The target is an excisionase family DNA binding protein from Actinomycetes.

Target sequence, possibly one domain of the protein: MTVETLADESGFGRADRNQSREDARRSAVRKWADRVPSLTIPEAAELCSVSREHLYRLVRTGAFPAVRMQGRYVVPAAAVEQLFKTAAAVAGAVEVAEWAAARQIEGGPR

Starting nanobody, numbered sequentially like the target: QVQLQESGGGLVQPGGSLRLSCSASGSSISSYLMGWYRQALGKQRELVANISTSGITLYIDSVKGRFTISRDNAKNMVYLQMNSLKPEDTAVYFCNARRSKDGGSLSASNYWGQGTQVTVSS

The predicted pose of the binder on its target:
């Protein structure tokens, strides 16, 4: 079950209702993330400056930290914090997939 | 090229508030991930908060609920509202701008300001 599937069912006048539902869903995700310190894939992708499709592949294959919740992945905010901690220490580009793989070998964030 | 200038730092007592400003020039910040970092004496620079181009924010645990990052793309400004300040928040605060690149690489286009000192002491 996904919200995208619901968007396909409506026909005429759907744009206004889809915008309202998307806004409500975004608000609910923000509230949940404040309590459970996690991010949706779209949110994490924006923060990591990678495409949603790329991050989803990393998550689905187990290469990037995530938790499956009710048919969706959520990304621990701590994982993104650690990515930016690495980026702050390095003058050059940080490859997200390589960073994530190294984190799993090292046993997690410090 | 983006040039960043921080302001608003200073000396404040514990429990006080400060608002940091970051003025950007050279390019619009509308396509940049913006952030605030801090570096305390003898420590490595650490993330404080990020704000994406669409306004999605991330805070480290130690400042969550006390600090608020915001952006005003029309004025080319980024702000950090710091409330309930603690001595542990004493540091030089840096504004940062990063632009994404395709291919899953966190951008090497990475711009920093000179920093502004925040000192929290009684």
């Amino acid at each position: 079950m996904t919200v995208e599937t619901l968007a396909d069912e409506s026909g005429f006048g759907r744009a206004d209702r889809n915008q309202s539902r998307e806004d409500a869903r975004r608000s609910a995700v923000r509230k949940w993330a404040d309590r459970v310190p996690s991010l949706t894939i779209p949110e994490a992708a924006e923060l990591c400056s990678v495409s949603r499709e790329h991050l989803y592949r990393l998550v689905r294959t187990g290469a990037f930290p995530a938790v499956r919740m009710q048919g969706r992945y959520v990304v621990p905010a701590a994982a993104v914090e650690q990515l930016f901690k690495t980026a702050a220490a390095v003058a050059g580009a940080v490859e997200v997939a390589e960073w994530a793989a190294a984190r799993q070998i090292e046993g997690g964030p410090r | 090229q983006v040039q960043l200038q921080e302001s608003g730092g200073g000396l404040v007592q514990p429990g006080g508030s400060l608002r940091l400003s970051c003025s950007a020039s050279g390019s619009s910040i509308s396509s940049y991930l913006m952030g605030w970092y801090r570096q305390a004496l003898g420590k490595q620079r650490e993330l404080v908060a990020n704000i994406s181009t669409s306004g999605i924010t991330l805070y480290i645990d130690s400042v969550k609920g006390r600090f608020t990052i915001s952006r005003d793309n029309a004025k080319n400004m980024v702000y950090l509202q710091m409330n309930s300040l603690k001595p542990e928040d004493t540091a030089v605060y840096f504004c940062n701008a990063r632009r994404s690149k395709d291919g899953g690489s966190l951008s090497a286009s990475n711009y920093w300001g000179q920093g502004t000192q925040v000192t929290v002491s009684s």

Every structure and binding effect here is predicted by computation, and none is measured.

We begin with S54->K/L106->F/S107->G in the binder. In CDR2, S54 hydrogen-bonds to target E46. In CDR3, L106 sits against target C48, L83 and F84 and makes a backbone hydrogen bond with target V94, while S107 grazes target A93. Computed binding goes down, and we keep the starting design. The variant has no reliable pose, so contacts cannot tell us why.

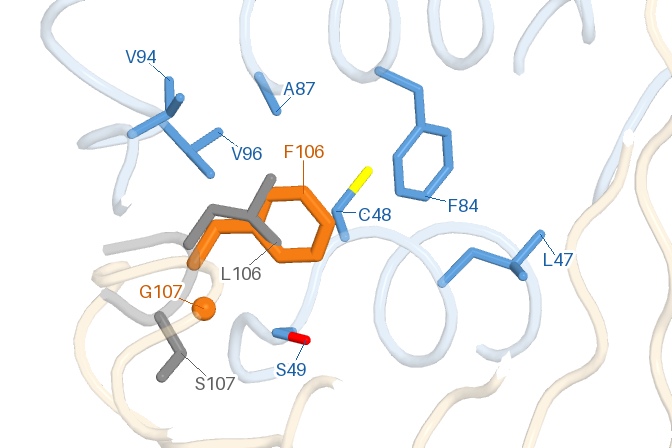
L106->F/S107->G near target C48, F84 and V94, with old side chains gray, new ones orange and target residues blue. Dashes in these pictures mark polar contacts in a single prediction; a bond that most other predictions lack is treated as absent in the text.

Now take L58->F/G104->F/S107->G. L58, in CDR2, rests on target L47, A77 and V80. G104, in CDR3, pairs its backbone with target V96, and S107 lies beside target A93. This variant is predicted to bind much more tightly and becomes the current lead. F58 extends its reach to target L39 and E81, while F104 keeps the backbone bond and adds packing on target H54. Binder R98 and S100 also gain hydrogen bonds to the target backbone. The two rings probably bury more surface, though we cannot divide the credit among the swaps.

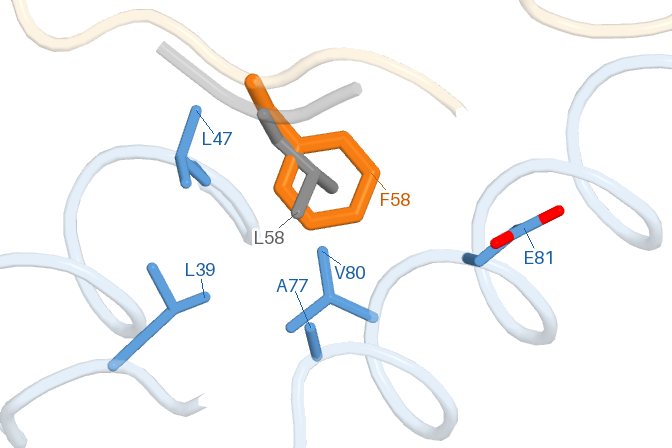
L58->F among target L39, L47, A77, V80 and E81.

S100->M/S105->G/L106->F falls entirely within CDR3. S100 hydrogen-bonds to the backbone of target S49, S105 leans on target E95, and L106 touches target L83 and F84. The modelled interaction gets far stronger, and all three swaps carry forward. M100 only packs against target S49, but G105 now hydrogen-bonds to that residue, and F106 covers target C48, L83, F84, A87 and V94. Binder R98 adds bonds to the backbone of target V90 and G92. Plausibly, glycine lets the loop settle closer while the ring fills a hydrophobic hollow. The earlier setback with F106 suggests that context matters.

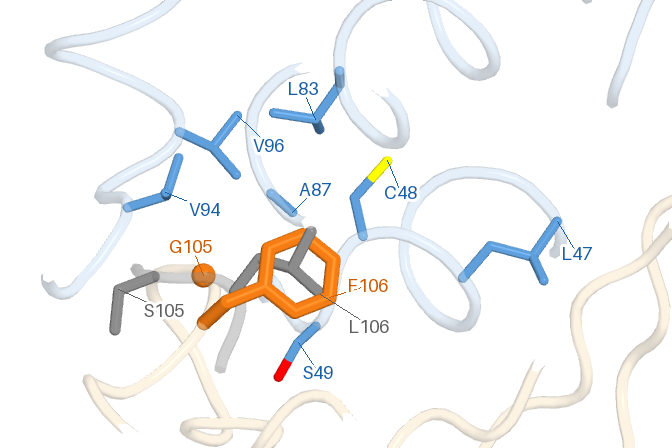
L106->F/S105->G beside target C48, S49, L83, A87 and V94.

With T57->L/F58->I/G107->F, we alter two light contacts and one broad one. T57 skims target L47, and G107 skims target G92 and A93, whereas F58 spans target L39, L47, A77, V80, E81 and F84. Computed binding goes down sharply, and the lead stands. No convincing pose emerges. Isoleucine may cover too little of the hydrophobic patch, or a ring at 107 may crowd the target's loop.

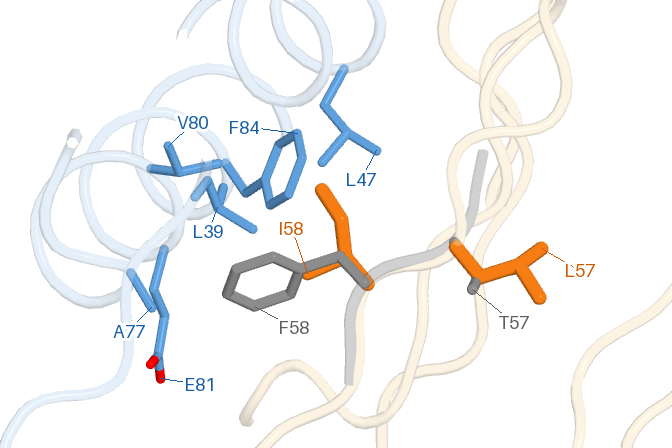
F58->I/T57->L laid onto the earlier design's pose, near target L39, L47, V80 and F84.

Next is S54->K/M100->N, where S54 hydrogen-bonds to target E46 and M100 rests on target S49. The result is expected to be a stronger binder, and it takes over as the current lead. K54 packs on target E46 and bonds to it through its own backbone. N100 keeps the packing on target S49 and adds a hydrogen bond. An amide probably suits that polar spot better than methionine, and lysine may benefit from the nearby acid, although it forms no salt bridge. Notice that all three swaps from our first variant now sit in the lead.

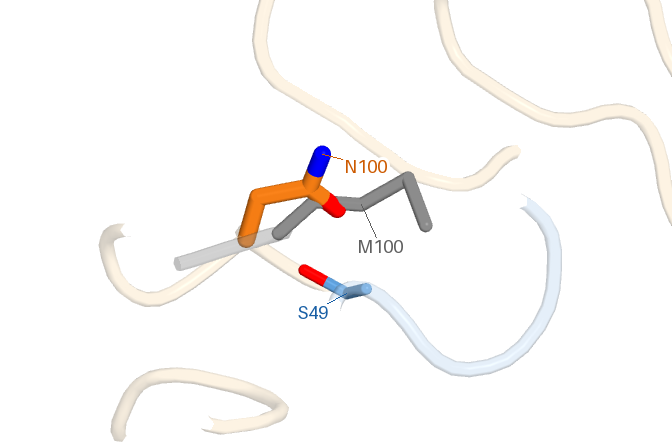
M100->N at target S49, with the old binder laid onto the new pose.

G103->S/G105->A puts small side chains on two CDR3 glycines, whose backbones bond to target S51 and S49, respectively. The variant is predicted to bind far more weakly and is set aside. It has no dependable pose. Glycine allows close approach and unusual backbone angles, and this loop may need that at one or both sites.

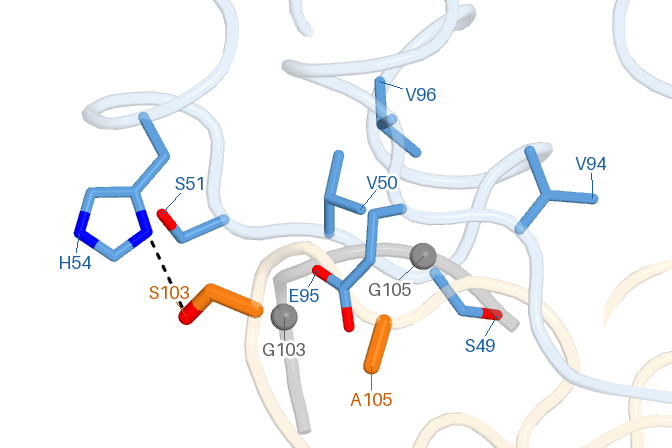
G105->A/G103->S beside target S49, V50, S51 and H54.

L33->G/K54->G/K101->F touches all three CDRs. L33 packs on target F84, K54 meets target E46, and K101 forms a salt bridge with target E95. The modelled interaction gets much weaker, so the lead is unchanged. The complex cannot be placed with confidence. Removing two packing side chains and a charge pair together probably costs too much.

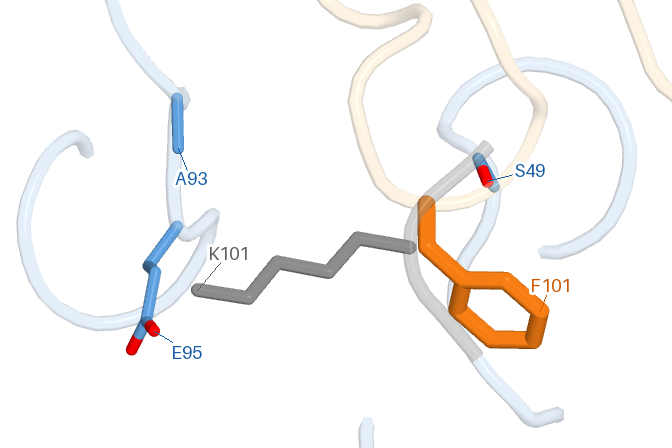
K101->F laid onto the earlier design's pose, near target S49, A93 and E95.

Consider L33->I/I56->L/G107->S. L33 contacts target F84, I56 in CDR2 lies on target E46 and L47, and G107 brushes target G92 and A93. Computed binding goes down, and we stay with the lead. L56 additionally reaches target E43, and S107 behaves much like the glycine. But I33 leaves target F84, and binder K54 loses its backbone bond to target E46. Those losses may outweigh the gains, suggesting that shape matters even between isomers.

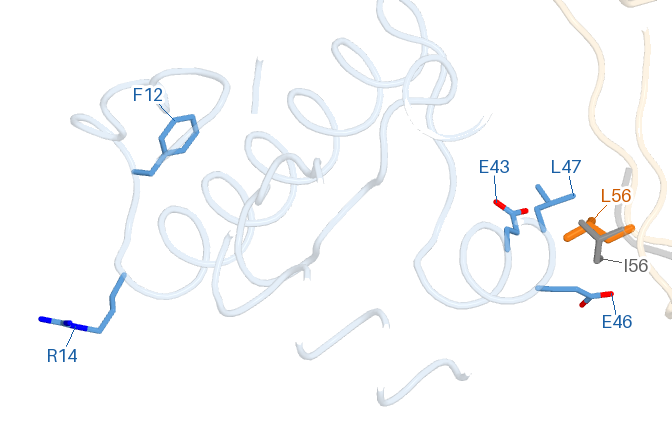
I56->L next to target E43, E46 and L47.

In G103->S/F104->D, the glycine being replaced bonds to the backbone of target S51. The phenylalanine packs on target H54 and pairs its backbone with target S49 and V96. We get what is expected to be a much weaker binder, with no trustworthy pose, and leave it behind. Aspartate gives up the ring and brings negative charge toward target E95, though the serine could also be responsible.

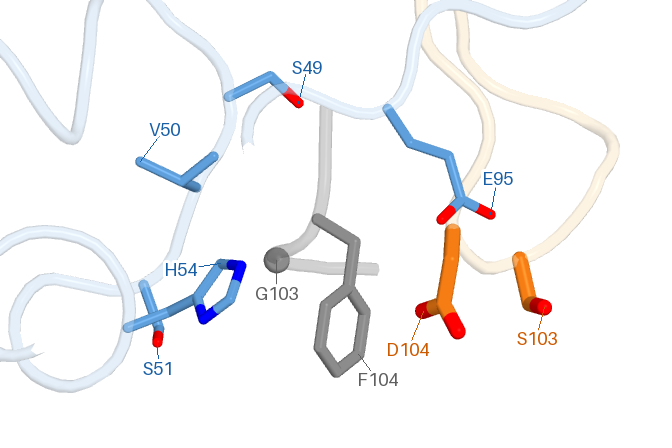
F104->D/G103->S laid onto the earlier design's pose, near target S49, S51, H54 and E95.

F58->Y/G103->R/F104->I changes the ring on the patch around target L47 and V80, the glycine at target S51 and the ring on target H54. The modelled interaction gets far weaker, and the lead holds. With the pose uncertain, we can only infer that a hydroxyl may sit poorly in the hydrophobic patch, or that arginine and branched isoleucine disturb CDR3's backbone pairing.

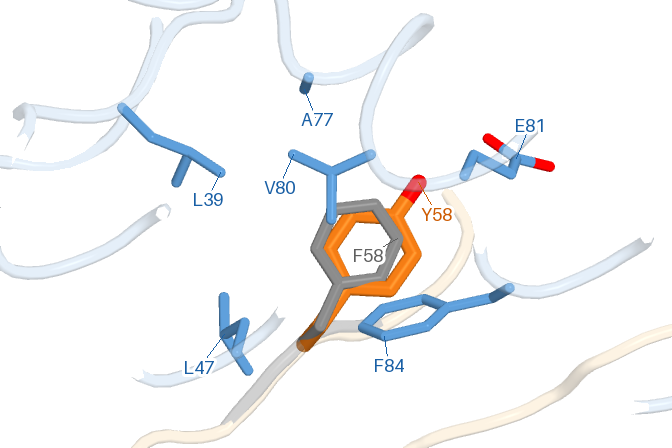
F58->Y laid onto the earlier design's pose, among target L39, L47, A77, V80 and F84.

We turn to T53->D/G105->N/F106->L. T53, in CDR2, hydrogen-bonds to target E46, and G105 to target S49. F106 nestles among target C48, S49, L83, A87 and V94. This combination is predicted to bind much more weakly and is not kept. D53 puts a negative charge beside target E46, N105 trades its hydrogen bonds for contact with target A93 and E95, and L106 packs only on target L83 and F84. Repulsion and lost contacts likely outweigh a new salt bridge from binder K54 to target E46.

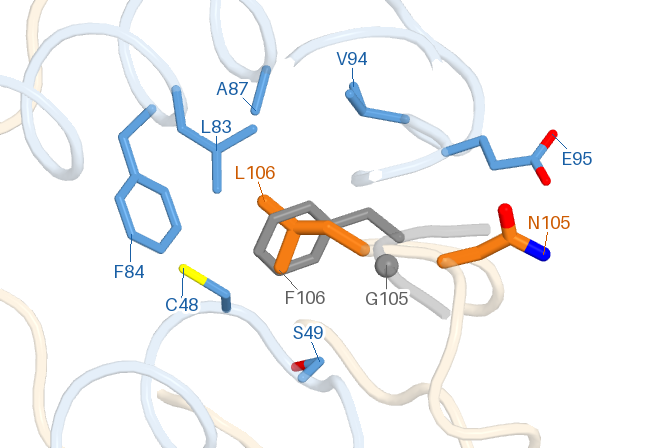
F106->L/G105->N near target C48, S49, L83, F84 and E95.

N100->H/G103->H/G105->M replaces three residues that hydrogen-bond to target S49 or S51. Computed binding goes down steeply, so none is adopted. No clear pose is found, perhaps because bulky side chains keep the two backbones apart.

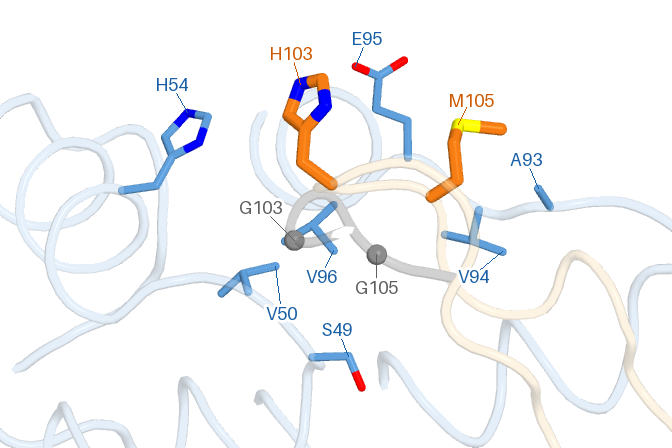
G105->M/G103->H beside target S49, V50, H54 and E95.

Then comes G103->T/F106->W/A108->L. G103 pairs with target S51, F106 occupies the hollow by target C48 and L83, and A108 touches target G92. The variant is expected to be a far weaker binder, and the lead remains. Its placement is unreliable. All three side chains grow, so crowding is plausible, but we cannot single out tryptophan.

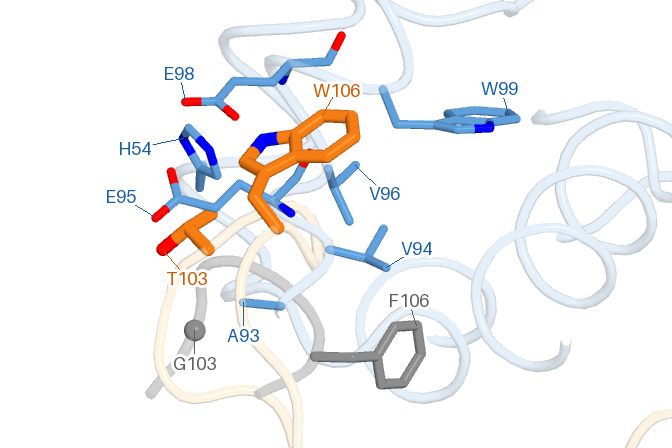
F106->W/G103->T laid onto the earlier design's pose, with target H54, V94, V96 and W99.

In T53->K/G55->A/R98->D, T53 starts out bonded to target E46, and G55 has no lasting target contact. R98, in CDR3, hydrogen-bonds to the backbone of target A87, V90 and G92. The modelled interaction gets much weaker, and the swaps are dropped. K53 hardly reaches target E46, A55 remains out of contact, and D98 merely grazes target S49. Arginine can donate hydrogen bonds to several backbone carbonyls and aspartate cannot, which probably explains much of the loss.

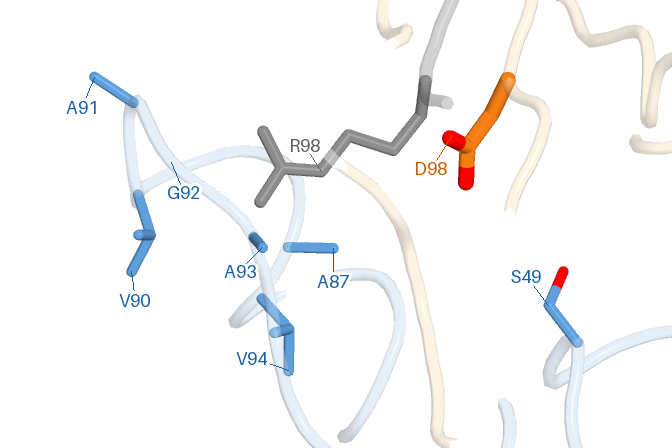
R98->D near target S49, A87, V90 and G92.

F106->G/G107->N removes the ring that packs against target C48, L83 and V94, and adds a side chain beside target G92 and A93. Down goes computed binding, by a wide margin, leaving the lead in place. There is no firm pose, and an emptied hydrophobic hollow is the likeliest cause.

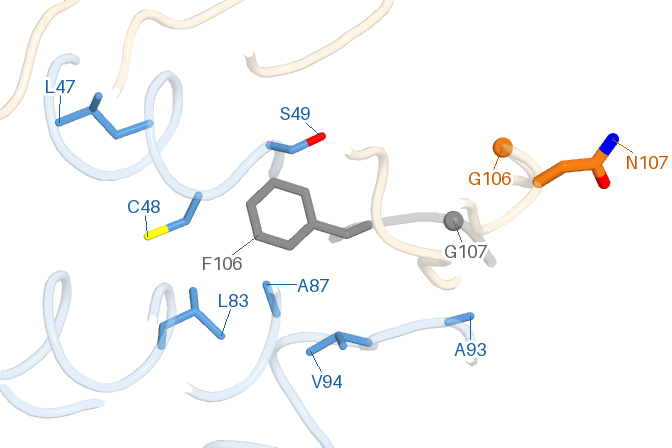
F106->G/G107->N laid onto the earlier design's pose, near target C48, L83, A93 and V94.

K101->N/F106->I changes that same ring along with the lysine that pairs with target E95. This one is predicted to bind far more weakly and is also discarded. N101 only brushes target A93 and E95. I106 keeps the backbone bond to target V94 but packs on just target L83 and F84. The missing salt bridge and the reduced packing may both contribute.

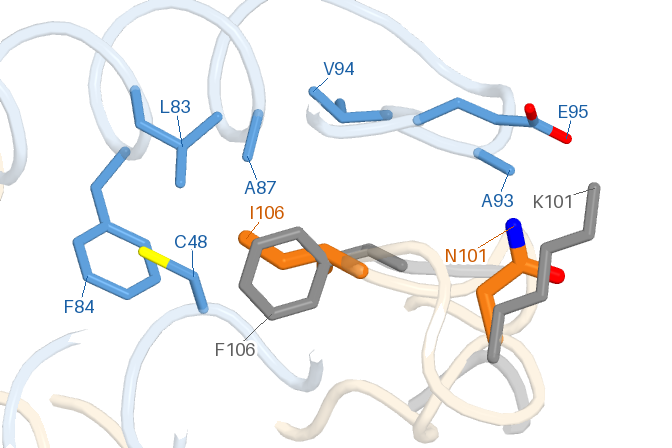
F106->I/K101->N near target C48, L83, F84, V94 and E95.

Now for K54->R/F58->L/F106->L. K54 bonds to target E46, F58 covers the patch around target L47 and V80, and F106 sits between target C48 and A87. The modelled interaction gets a great deal weaker, and we keep the lead. R54 packs on target E46 without the hydrogen bond. L58 loses target L39, A77 and E81, and L106 retreats to target L83 and F84. Leucine seems to cover too little at these sites, although the swaps are not tested separately.

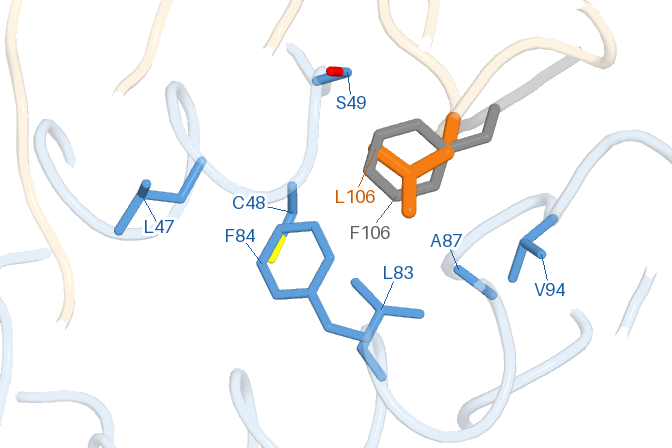
F106->L among target C48, S49, L83, F84, A87 and V94.

R98->N/G103->A alters the arginine that bonds to target A87, V90 and G92, and the glycine that bonds to target S51. Computed binding goes down heavily, with no credible pose, and the lead stays. Asparagine is probably too short to bridge those backbone groups. Every variant that replaces G103 loses its pose, though each carries other swaps too.

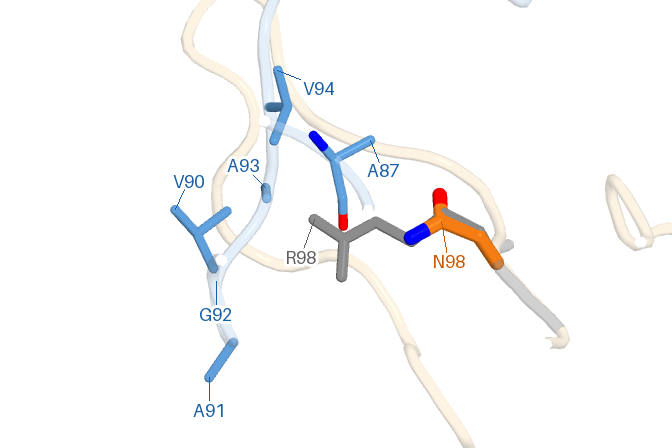
R98->N laid onto the earlier design's pose, near target A87, V90 and G92.

Take S52->D/I56->V/F104->Y. S52, in CDR2, hydrogen-bonds to target E46, I56 packs on target E46 and L47, and F104 rests on target H54. The variant is expected to be a much weaker binder and is not retained. Its pose is unresolved. Aspartate facing glutamate suggests repulsion, while the separate effects of valine and tyrosine remain unknown.

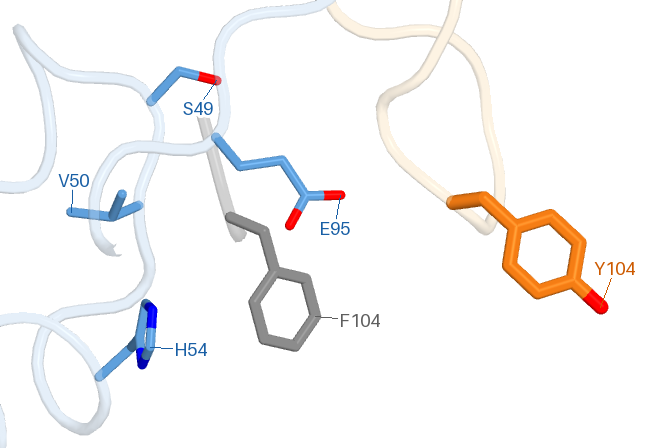
F104->Y laid onto the earlier design's pose, near target S49, V50, H54 and E95.

The best design overall is therefore the current lead, carrying S54->K/L58->F/S100->N/G104->F/S105->G/L106->F/S107->G. It has a confidently modelled interface and is predicted to bind far more tightly than the starting nanobody.

Its sequence: QVQLQESGGGLVQPGGSLRLSCSASGSSISSYLMGWYRQALGKQRELVANISTKGITFYIDSVKGRFTISRDNAKNMVYLQMNSLKPEDTAVYFCNARRNKDGFGFGASNYWGQGTQVTVSS

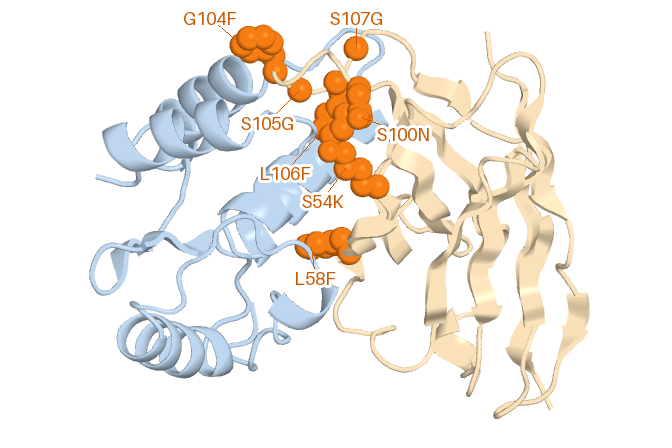
The whole final complex, with the target pale blue, the binder pale orange and side chains that differ from the start as orange spheres.

So what does this target want? Bearing in mind that the swaps always come in groups, the predictions favor phenylalanine at three binder positions: 58 on the patch around target L39, L47 and V80, 104 against target H54, and 106 among target C48, L83, A87 and V94. They favor glycines at binder 103 and 105, where CDR3 runs backbone to backbone with target S51 and S49, and little bulk at 107.

Around that core, the predictions favor hydrogen-bond donors. Binder R98 reaches the backbone of target A87, V90 and G92, N100 meets target S49, and K101 pairs with target E95. Binder S52, T53 and K54 surround target E46, while binder L33 supplies packing on target F84.

The modelled results argue against acidic side chains near target E46 or E95, smaller replacements for the three rings, a short side chain at binder 98, and added bulk where the two backbones meet.